# An antibody against a Burkholderiaceae surface antigen domain

A surface that mixes hydrocarbon, amides and positive charge poses an awkward chemical problem: a partner must cover the nonpolar parts without depriving their polar neighbors of hydrogen bonds. The site studied here, on a surface antigen domain-containing protein from Burkholderiaceae, presented such a mixture across a helical face and nearby loops. The binder was an antibody Fv. All structures and changes in binding were computational predictions, unconfirmed by measurement.

Target sequence: MHIRSSSYGRLGRLGRRQLQLAVCSVFLSYAAGSYAANLGFLMNTPISYMKQRDLQQLNRAARMALDSKQDGEALDWNNDGTGNSVHVEGTITPLNTRKDGDRSCRTLAIVAKAKGQTQTWAPTACKDDAPDSKWQLLKQ

Starting antibody: VH: EVQLVESGGVLVKPGGSLKLSCAASGFTFDDHFMSWVRQTPEKRLEWVATIGDFLSNLYYTDDVKGRFTVSRDNARNNLFLQMSHLRSEDTGIYYCSRTGDDGSFDFWGRGTTLTVSS VL: DIQMTQSPTSLSVSVGETVTITCRISENINNYLAWYQQKEGKSPQLLVYAASNLADGVPSRFSGSGSGTQYSLKINSLQSEDFGNYYCQHNKQYPLTFGGGTKVEIK

Structure prediction before any mutation:
């Protein structure tokens, strides 16, 4: 299991203040949307090669990991069968399962590999205790 | 049967804000990517935004980045488009669309009309 | 951005004629192309996906063809309900873009 740690937060106490001055609450959605679109200019990353069918296959694997894997237990995934000529593969590992009020939350460590590059990220998903509830990501 | 019903389109002054909604039914909403597509008064179609079914897969056309935010509520089968800093060029009919497994827009709502005018 | 050039811009035709609409693309899109029909006052509807597959309920007089950077939509023996606007669209990569549209109208 490989979780990328960001050390920039420790280096930039003034950087954290500048980030706060960027009015994060108003532009969080903008930043997330711009972030997803701006990461599109990183054209040689594993995610940049993925099309909708690839992303749907990744999302199904993520839901399977949330439902069936223990914390620290990786689920292997790949984009076989999607018709994409670029092979993408990786792992999804649930972490940090916890209760948050009336819901259960888990962090997913997601690894994607393509063309000799590796990309990692770690979203958090939560599910209410209700019988028909579904996993949903915390704020985007 | 698949149904997509958009609402919230009105007349807004330039610089204004507005939130569009789309109510979905007749399919498993949280299994599908959802998109907003707009049609200009000149009848051109322009893709606006796409949101993935689960992992925060957010995509925007360049001219709306920083101004528009797409979101979804999978528990209530709703898609949203929060718009700010509206310009006259944002005028048009806004369609909610479902993205099929092949990446095409296989179902479209009836549209809601946004007019941005002083 | 992938540029899409749709031709012709408009057609004036009679019922029973065969119509061909062409979409030229600035790069190879590997058949990630769809065609849409929009009748007057209605929302767009999917006709063709993945360049050549008819969507459910689309009459067999419609066909999609092409590869690489050039694709076509053909309407054999055009019917009165086929008048309207037609759009090509690629879904190869973001951003997604549409052709400029083709108006097919009664002669």
């Amino acid at each position: 299991m490989h979780i990328r740690s960001s050390s920039y937060g420790r280096l930039g106490r003034l950087g954290r203040r500048q980030l706060q001055l960027a009015v994060c609450s108003v532009f969080l959605s903008y930043a997330a949307g711009s972030y997803a679109a701006n990461l599109g200019f990183l054209m040689n990353t594993p995610i940049s090669y993925m099309k909708q069918r690839d992303l749907q296959q990744l999302n199904r694997a993520a839901r399977m990991a949330l439902d069936s894997k223990q914390d620290g237990e990786a689920l292997d995934w790949n984009n076989d069968g999607t018709g994409n000529s670029v092979h993408v593969e990786g792992t999804i590992t649930p972490l940090n399962t916890r209760k948050d009020g009336d819901r259960s939350c888990r962090t997913l460590a997601i690894v994607a590999k393509a063309k000799g590059q590796t990309q990692t990220w770690a979203p958090t998903a939560c599910k209410d205790d209700a019988p028909d509830s579904k996993w949903q990501l915390l704020k985007q | 049967e698949v149904q997509l019903v958009e609402s919230g389109g009105v007349l807004v002054k330039p610089g204004g804000s507005l939130k569009l909604s789309c109510a979905a039914s007749g399919f498993t909403f949280d299994d599908h990517f959802m998109s907003w597509v707009r049609q200009t008064p000149e009848k051109r179609l322009e893709w606006v935004a796409t949101i993935g079914d689960f992992l925060s897969n957010l995509y925007y056309t360049d001219d709306v980045k920083g101004r528009f935010t797409v979101s979804r509520d999978n528990a209530r089968n709703n898609l949203f488009l929060q718009m700010s800093h509206l310009r006259s060029e944002d005028t048009g009919i806004y369609y909610c669309s479902r993205t099929g497994d092949d990446g095409s827009f296989d179902f479209w709502g009836r549209g809601t009309t946004l007019t941005v005018s002083s | 951005d992938i540029q899409m050039t749709q031709s012709p811009t408009s057609l004036s035709v009679s019922v029973g004629e065969t119509v061909t609409i062409t979409c030229r693309i600035s790069e190879n899109i590997n058949n990630y192309l769809a065609w849409y029909q929009q009748k007057e006052g209605k929302s767009p509807q999917l006709l063709v996906y993945a360049a050549s597959n008819l969507a459910d309920g689309v009459p067999s007089r419609f066909s999609g063809s092409g590869s690489g950077t050039q694709y076509s939509l053909k309407i054999n023996s055009l019917q009165s309900e086929d008048f309207g606007n037609y759009y090509c669209q690629h879904n190869k990569q973001y951003p997604l873009t549409f052709g400029g549209g083709t108006k097919v109208e009664i002669k």

The prefixes H: and L: mark the antibody's heavy and light chains, and unprefixed residues belong to the target. Numbering is sequential along each chain. Each mutant was built on, and compared with, the best design so far, called the incumbent.

## H: aspartate 30 to valine

Changing H: aspartate 30 to valine rendered the antibody less potent at binding, by prediction. In CDR-H1, the aspartate had lain against Lys134, on a target loop, and formed a salt bridge with it. Valine could offer no countercharge, a likely reason for the decline, although the mutant could not be placed reliably on the target.

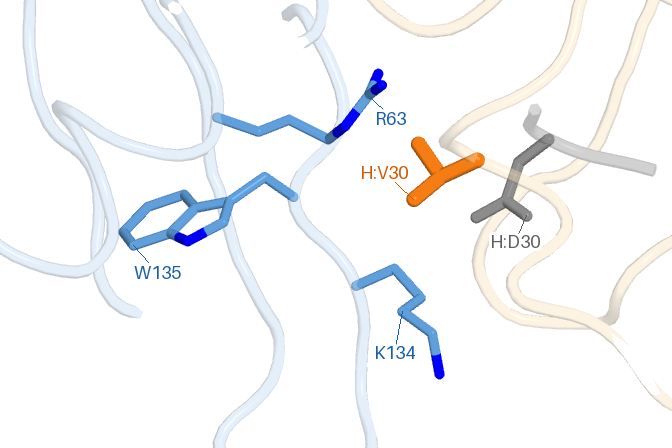
H: aspartate 30 to valine near Arg63, Lys134 and Trp135, with the old side chain gray, the new one orange and target residues blue. Here and below, any dashes link polar atoms that lie close in one sampled model; only those that persist from model to model count as bonds in the text.

## H: aspartate 102 to serine

For the H: aspartate 102 to serine mutant, the predicted strength of binding shrank. This CDR-H3 aspartate had only grazed Arg53, and the mutant's position was uncertain. A loss of longer-range attraction to the arginine was possible, but direct contacts did not explain the result.

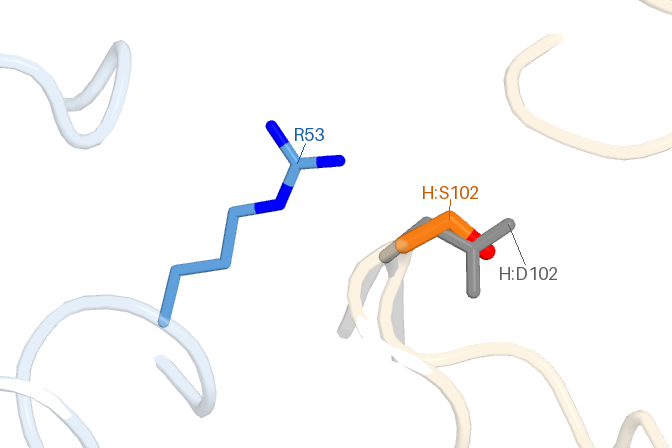
H: aspartate 102 to serine beside Arg53, overlaid on the incumbent's pose.

## H: phenylalanine 54 to aspartate and H: aspartate 101 to glycine

The complex bearing H: phenylalanine 54 to aspartate and H: aspartate 101 to glycine was predicted to be looser, and its geometry was unresolved. The CDR-H2 ring had nestled among Asn59, Ala62, Arg63, Leu66, Ala125, Trp135 and Leu137, largely nonpolar surroundings in which a carboxylate would be costly to bury. H:Asp101 had hydrogen-bonded to Arg53 through a backbone group, and glycine may have loosened that part of CDR-H3. The two effects could not be separated.

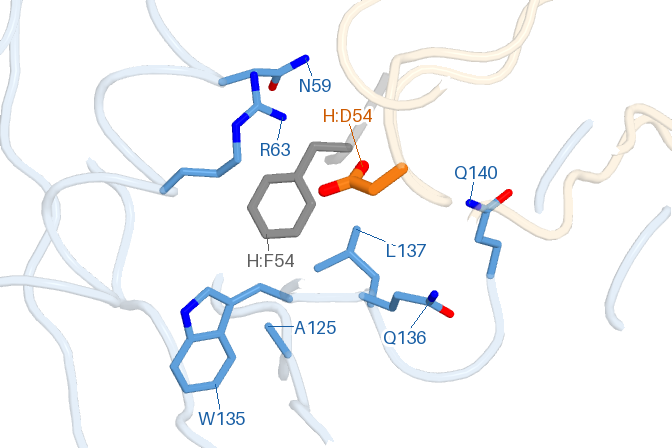
H: phenylalanine 54 to aspartate near Asn59, Arg63, Trp135 and Leu137, overlaid on the incumbent's pose.

## H: glycine 103 to alanine

Changing H: glycine 103 to alanine left the antibody neither more nor less potent in the calculation. Both residues merely brushed Gln52 from CDR-H3, so the added methyl apparently found little to cover. H:Asp101 gained a hydrogen bond to Gln56 without evident benefit, and the starting design remained the incumbent.

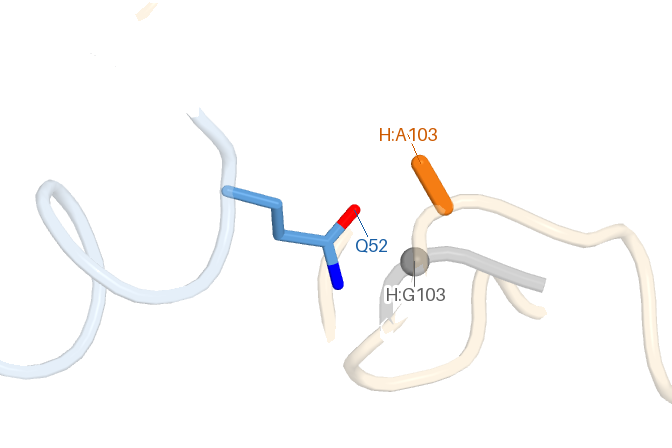
H: glycine 103 to alanine beside Gln52.

## H: aspartate 30 to serine and H: phenylalanine 54 to tyrosine

With H: aspartate 30 to serine and H: phenylalanine 54 to tyrosine, computed binding weakened. Serine removed the charge that had paired with Lys134, while tyrosine added a hydroxyl to the ring lodged by Leu66 and Trp135. Either could have been responsible, and no dependable model of the complex emerged.

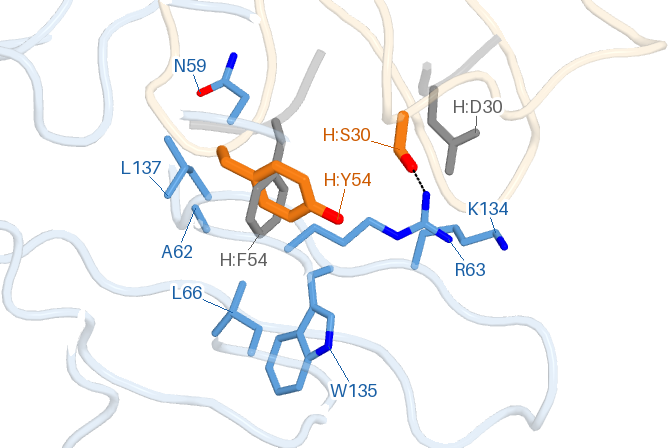
H: aspartate 30 to serine and H: phenylalanine 54 to tyrosine near Arg63, Leu66, Lys134 and Trp135.

## H: asparagine 57 to glutamine

The complex bearing H: asparagine 57 to glutamine was predicted to be tighter. The CDR-H2 asparagine had hydrogen-bonded to Asn59. Glutamine kept that bond and also rested against Leu55, suggesting that an extra methylene let one side chain serve both polar and nonpolar neighbors on the helix. Elsewhere, H:Asp101 gained a hydrogen bond to Gln56 and L:Tyr32 left Lys51. This mutant became the incumbent.

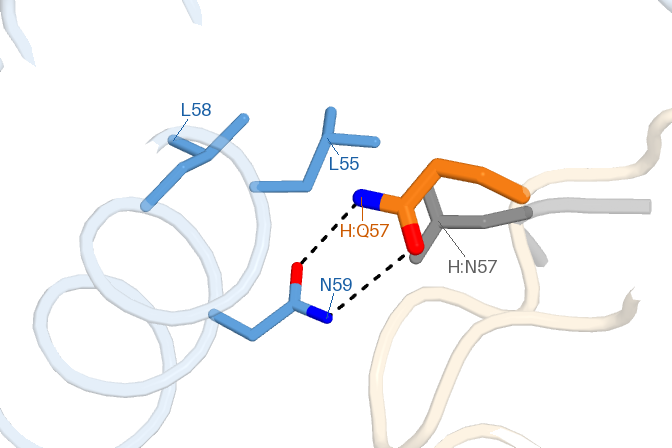
H: asparagine 57 to glutamine beside Leu55, Leu58 and Asn59.

## H: serine 56 to glutamine and H: leucine 58 to proline

Together, H: serine 56 to glutamine and H: leucine 58 to proline made the antibody a far more potent binder, by prediction. The serine had scarcely reached Leu137, whereas the longer glutamine packed against it. The leucine had skimmed Asn38 and Gly40; proline made no lasting contact, though it may have stiffened CDR-H2. L:Tyr94 also met Lys51, and H:Asp53 lost its packing against Asn59. Neither substitution could be credited alone, and both were carried forward.

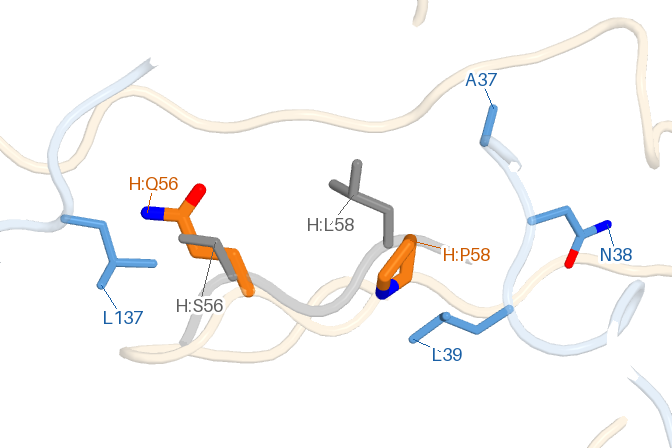
H: serine 56 to glutamine and H: leucine 58 to proline near Ala37, Asn38, Leu39 and Leu137.

## H: phenylalanine 33 to proline and H: glycine 100 to proline

For the mutant with H: phenylalanine 33 to proline and H: glycine 100 to proline, predicted binding fell sharply, with no trustworthy pose. The CDR-H1 ring had covered Gln52, Leu55 and Gln56, and the CDR-H3 glycine had made a backbone hydrogen bond to Gln52. Proline lacks both an aromatic face and an amide hydrogen, and it restricts the backbone, so either change could have disrupted the fit to the helix.

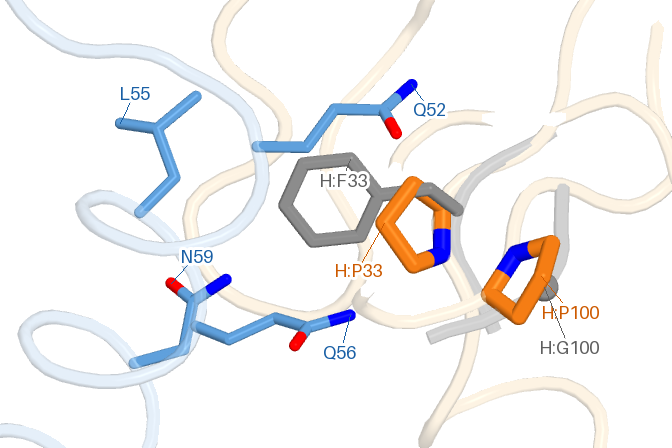
H: phenylalanine 33 to proline and H: glycine 100 to proline near Gln52, Leu55, Gln56 and Asn59.

## H: proline 58 to leucine and H: glycine 103 to valine

The complex bearing H: proline 58 to leucine and H: glycine 103 to valine was predicted to be about as tight as the incumbent's. The restored leucine packed against Asn38, and valine met Gln52 and Arg53 where glycine had only brushed Gln52. H:Tyr59 reached Gly40, but H:Phe54 lost Leu137. Proline thus seemed dispensable, unless valine compensated for its removal. Neither substitution was retained.

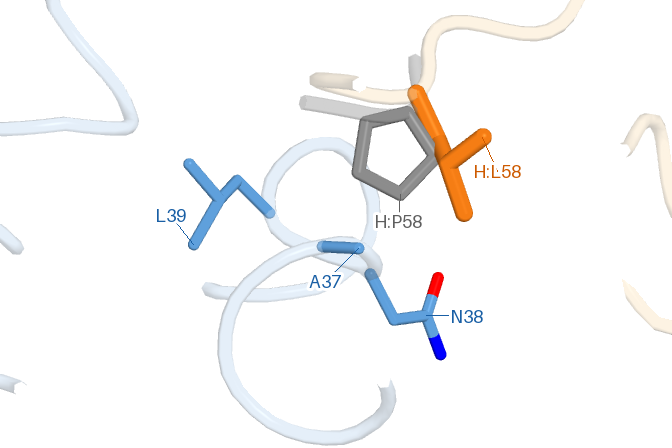
H: proline 58 to leucine near Ala37, Asn38 and Leu39.

## H: phenylalanine 54 to tyrosine

On its own, H: phenylalanine 54 to tyrosine rendered the antibody far less potent in the prediction. The mutant could not be positioned with confidence, but its only addition was a hydroxyl. The pocket lined by Ala62, Leu66, Trp135 and Leu137 probably lacked either room or a hydrogen-bonding partner for that group.

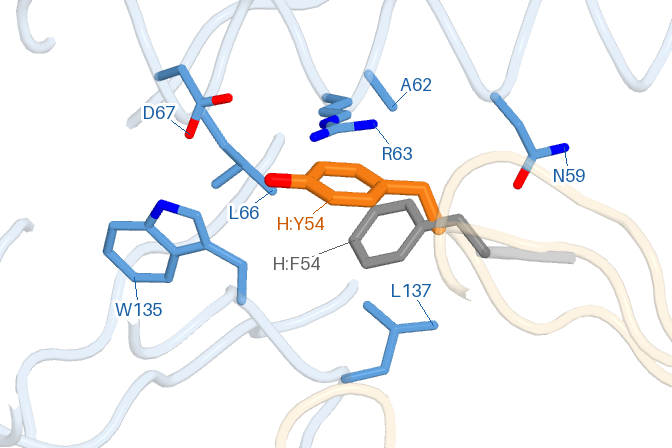
H: phenylalanine 54 to tyrosine among Ala62, Arg63, Leu66, Trp135 and Leu137.

## H: threonine 99 to valine

For the H: threonine 99 to valine mutant, the computed strength of binding persisted. By this stage the CDR-H3 threonine only grazed Gln52, and the similarly shaped valine grazed Gln52 and Gln56. The antibody shifted: H:Asp30 gained a salt bridge to Arg63, H:Phe33 traded Gln52 for Asn59, and H:Asp53 and H:Phe54 lost a hydrogen bond and packing, respectively, with Asn59. Gains and losses apparently balanced, and the incumbent stood.

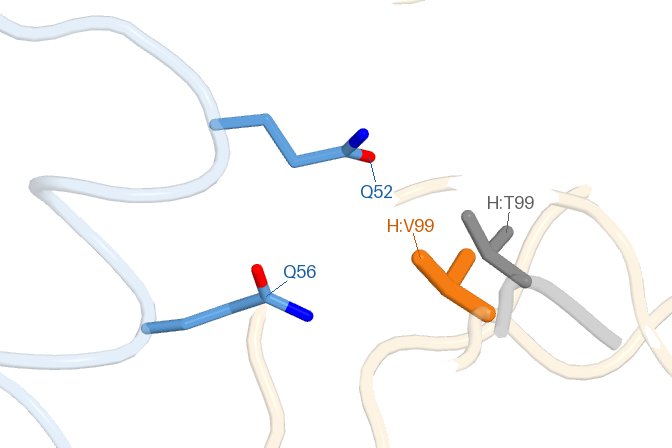
H: threonine 99 to valine beside Gln52 and Gln56.

## H: aspartate 30 to asparagine

The complex bearing H: aspartate 30 to asparagine was predicted to be much looser. The amide preserved the aspartate's approximate shape and the backbone hydrogen bond that the incumbent made to Arg63, but the salt bridge to Lys134 disappeared and the pose shifted. Taken with the valine and serine mutants, this pointed to negative charge as the important property.

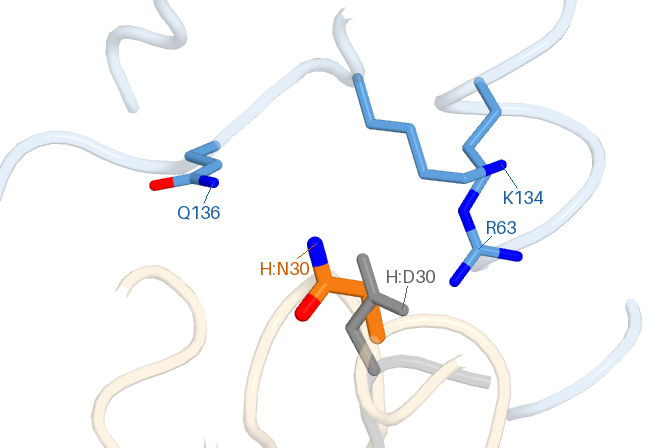
H: aspartate 30 to asparagine near Arg63, Lys134 and Gln136.

## H: aspartate 31 to lysine

Changing H: aspartate 31 to lysine lowered the antibody's predicted potency. This CDR-H1 aspartate had formed a salt bridge with Arg63, which the lysine hardly reached. The reversal presumably replaced attraction with some repulsion. H:Asp53 regained its packing on Asn59, while L:Tyr94 lost Lys51.

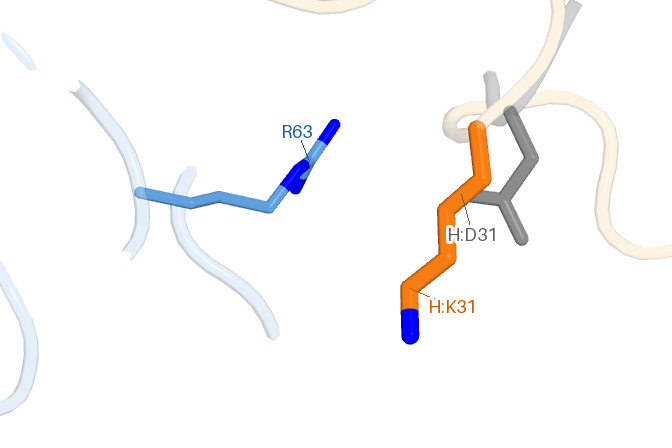
H: aspartate 31 to lysine beside Arg63.

## H: phenylalanine 54 to lysine

For the H: phenylalanine 54 to lysine mutant, predicted binding shrank greatly, and the bound arrangement was uncertain. A flexible chain would probably fill the ring's place against Leu66 and Trp135 poorly, while bringing a positive charge into nonpolar surroundings beside Arg63.

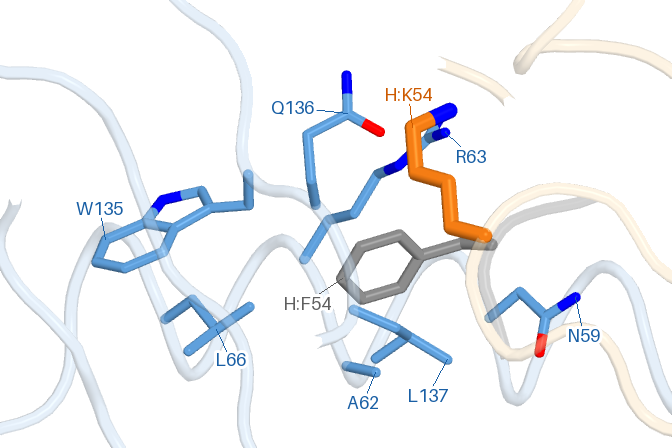
H: phenylalanine 54 to lysine near Arg63, Leu66, Trp135 and Leu137, overlaid on the incumbent's pose.

## H: threonine 28 to aspartate

The complex bearing H: threonine 28 to aspartate was predicted to be tighter. Threonine had made only glancing contact with Lys134, whereas aspartate formed a salt bridge to it alongside H:Asp30. Added charge complementarity in CDR-H1 was the likely cause, although the framework residue H:Tyr60 also gained contact with Phe41. The mutant became the incumbent.

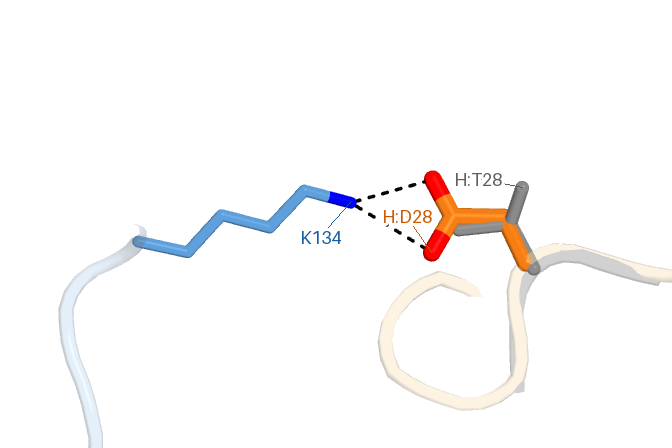
H: threonine 28 to aspartate beside Lys134.

## H: phenylalanine 54 to isoleucine and H: aspartate 102 to tryptophan

Combining H: phenylalanine 54 to isoleucine with H: aspartate 102 to tryptophan rendered the antibody far less potent, by prediction. Isoleucine touched Arg63 and made a backbone hydrogen bond to Asn59, but lost the ring's contacts with Ala62, Leu66, Trp135 and Leu137. Tryptophan, like the aspartate, only skimmed Arg53. Among other rearrangements, H:Gln57 left Leu55 and H:Phe33 left Gln52. An underfilled pocket was a plausible cause, but the charge lost at H:102 may also have mattered.

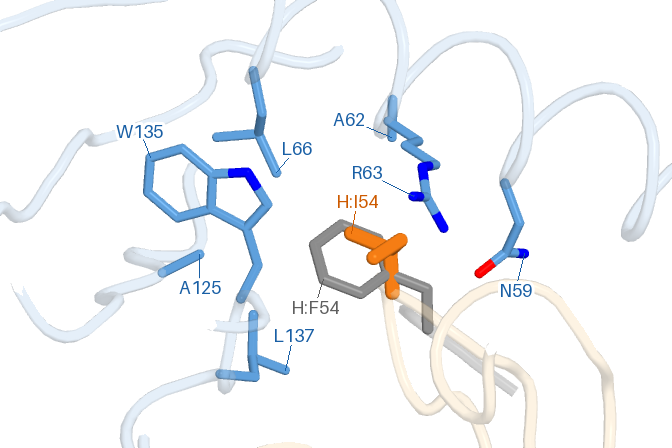
H: phenylalanine 54 to isoleucine near Asn59, Arg63, Leu66, Trp135 and Leu137.

## The resulting antibody

The best design carried H: threonine 28 to aspartate, H: serine 56 to glutamine, H: asparagine 57 to glutamine and H: leucine 58 to proline. It was predicted to bind far better than the starting antibody, and its interface was modelled with confidence.

Final sequence: VH: EVQLVESGGVLVKPGGSLKLSCAASGFDFDDHFMSWVRQTPEKRLEWVATIGDFLQQPYYTDDVKGRFTVSRDNARNNLFLQMSHLRSEDTGIYYCSRTGDDGSFDFWGRGTTLTVSS VL: DIQMTQSPTSLSVSVGETVTITCRISENINNYLAWYQQKEGKSPQLLVYAASNLADGVPSRFSGSGSGTQYSLKINSLQSEDFGNYYCQHNKQYPLTFGGGTKVEIK

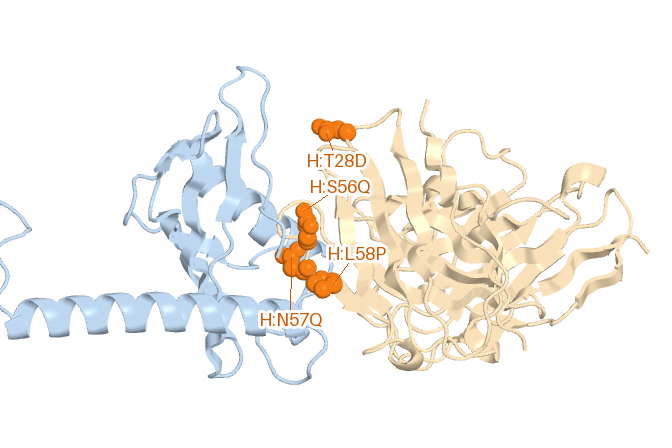
The whole final complex, with the target pale blue, the antibody pale orange and side chains that differ from the start shown as orange spheres.

## What the target wanted from a binder

The predictions favored phenylalanine at H:54, in the pocket formed by Ala62, Leu66, Trp135 and Leu137, with H:Leu55 covering neighboring Leu58 and Ile110. They also favored an acidic CDR-H1, with aspartates at H:28 and H:30 facing Lys134 and at H:31 facing Arg63.

Along the helix, the preferred design used glutamine at H:57 to reach both Asn59 and Leu55, and kept H:Phe33 and H:Gly100 against Gln52. Glutamine at H:56, resting on Leu137, was favored in combination with proline at H:58. The light chain played a peripheral part near Lys51, and modest nonpolar substitutions at H:99 and H:103 made little predicted difference.

The changes to avoid, by these predictions, were polar, charged or smaller replacements for H:Phe54, loss of negative charge at H:30, H:31 or H:102, and paired prolines at H:33 and H:100.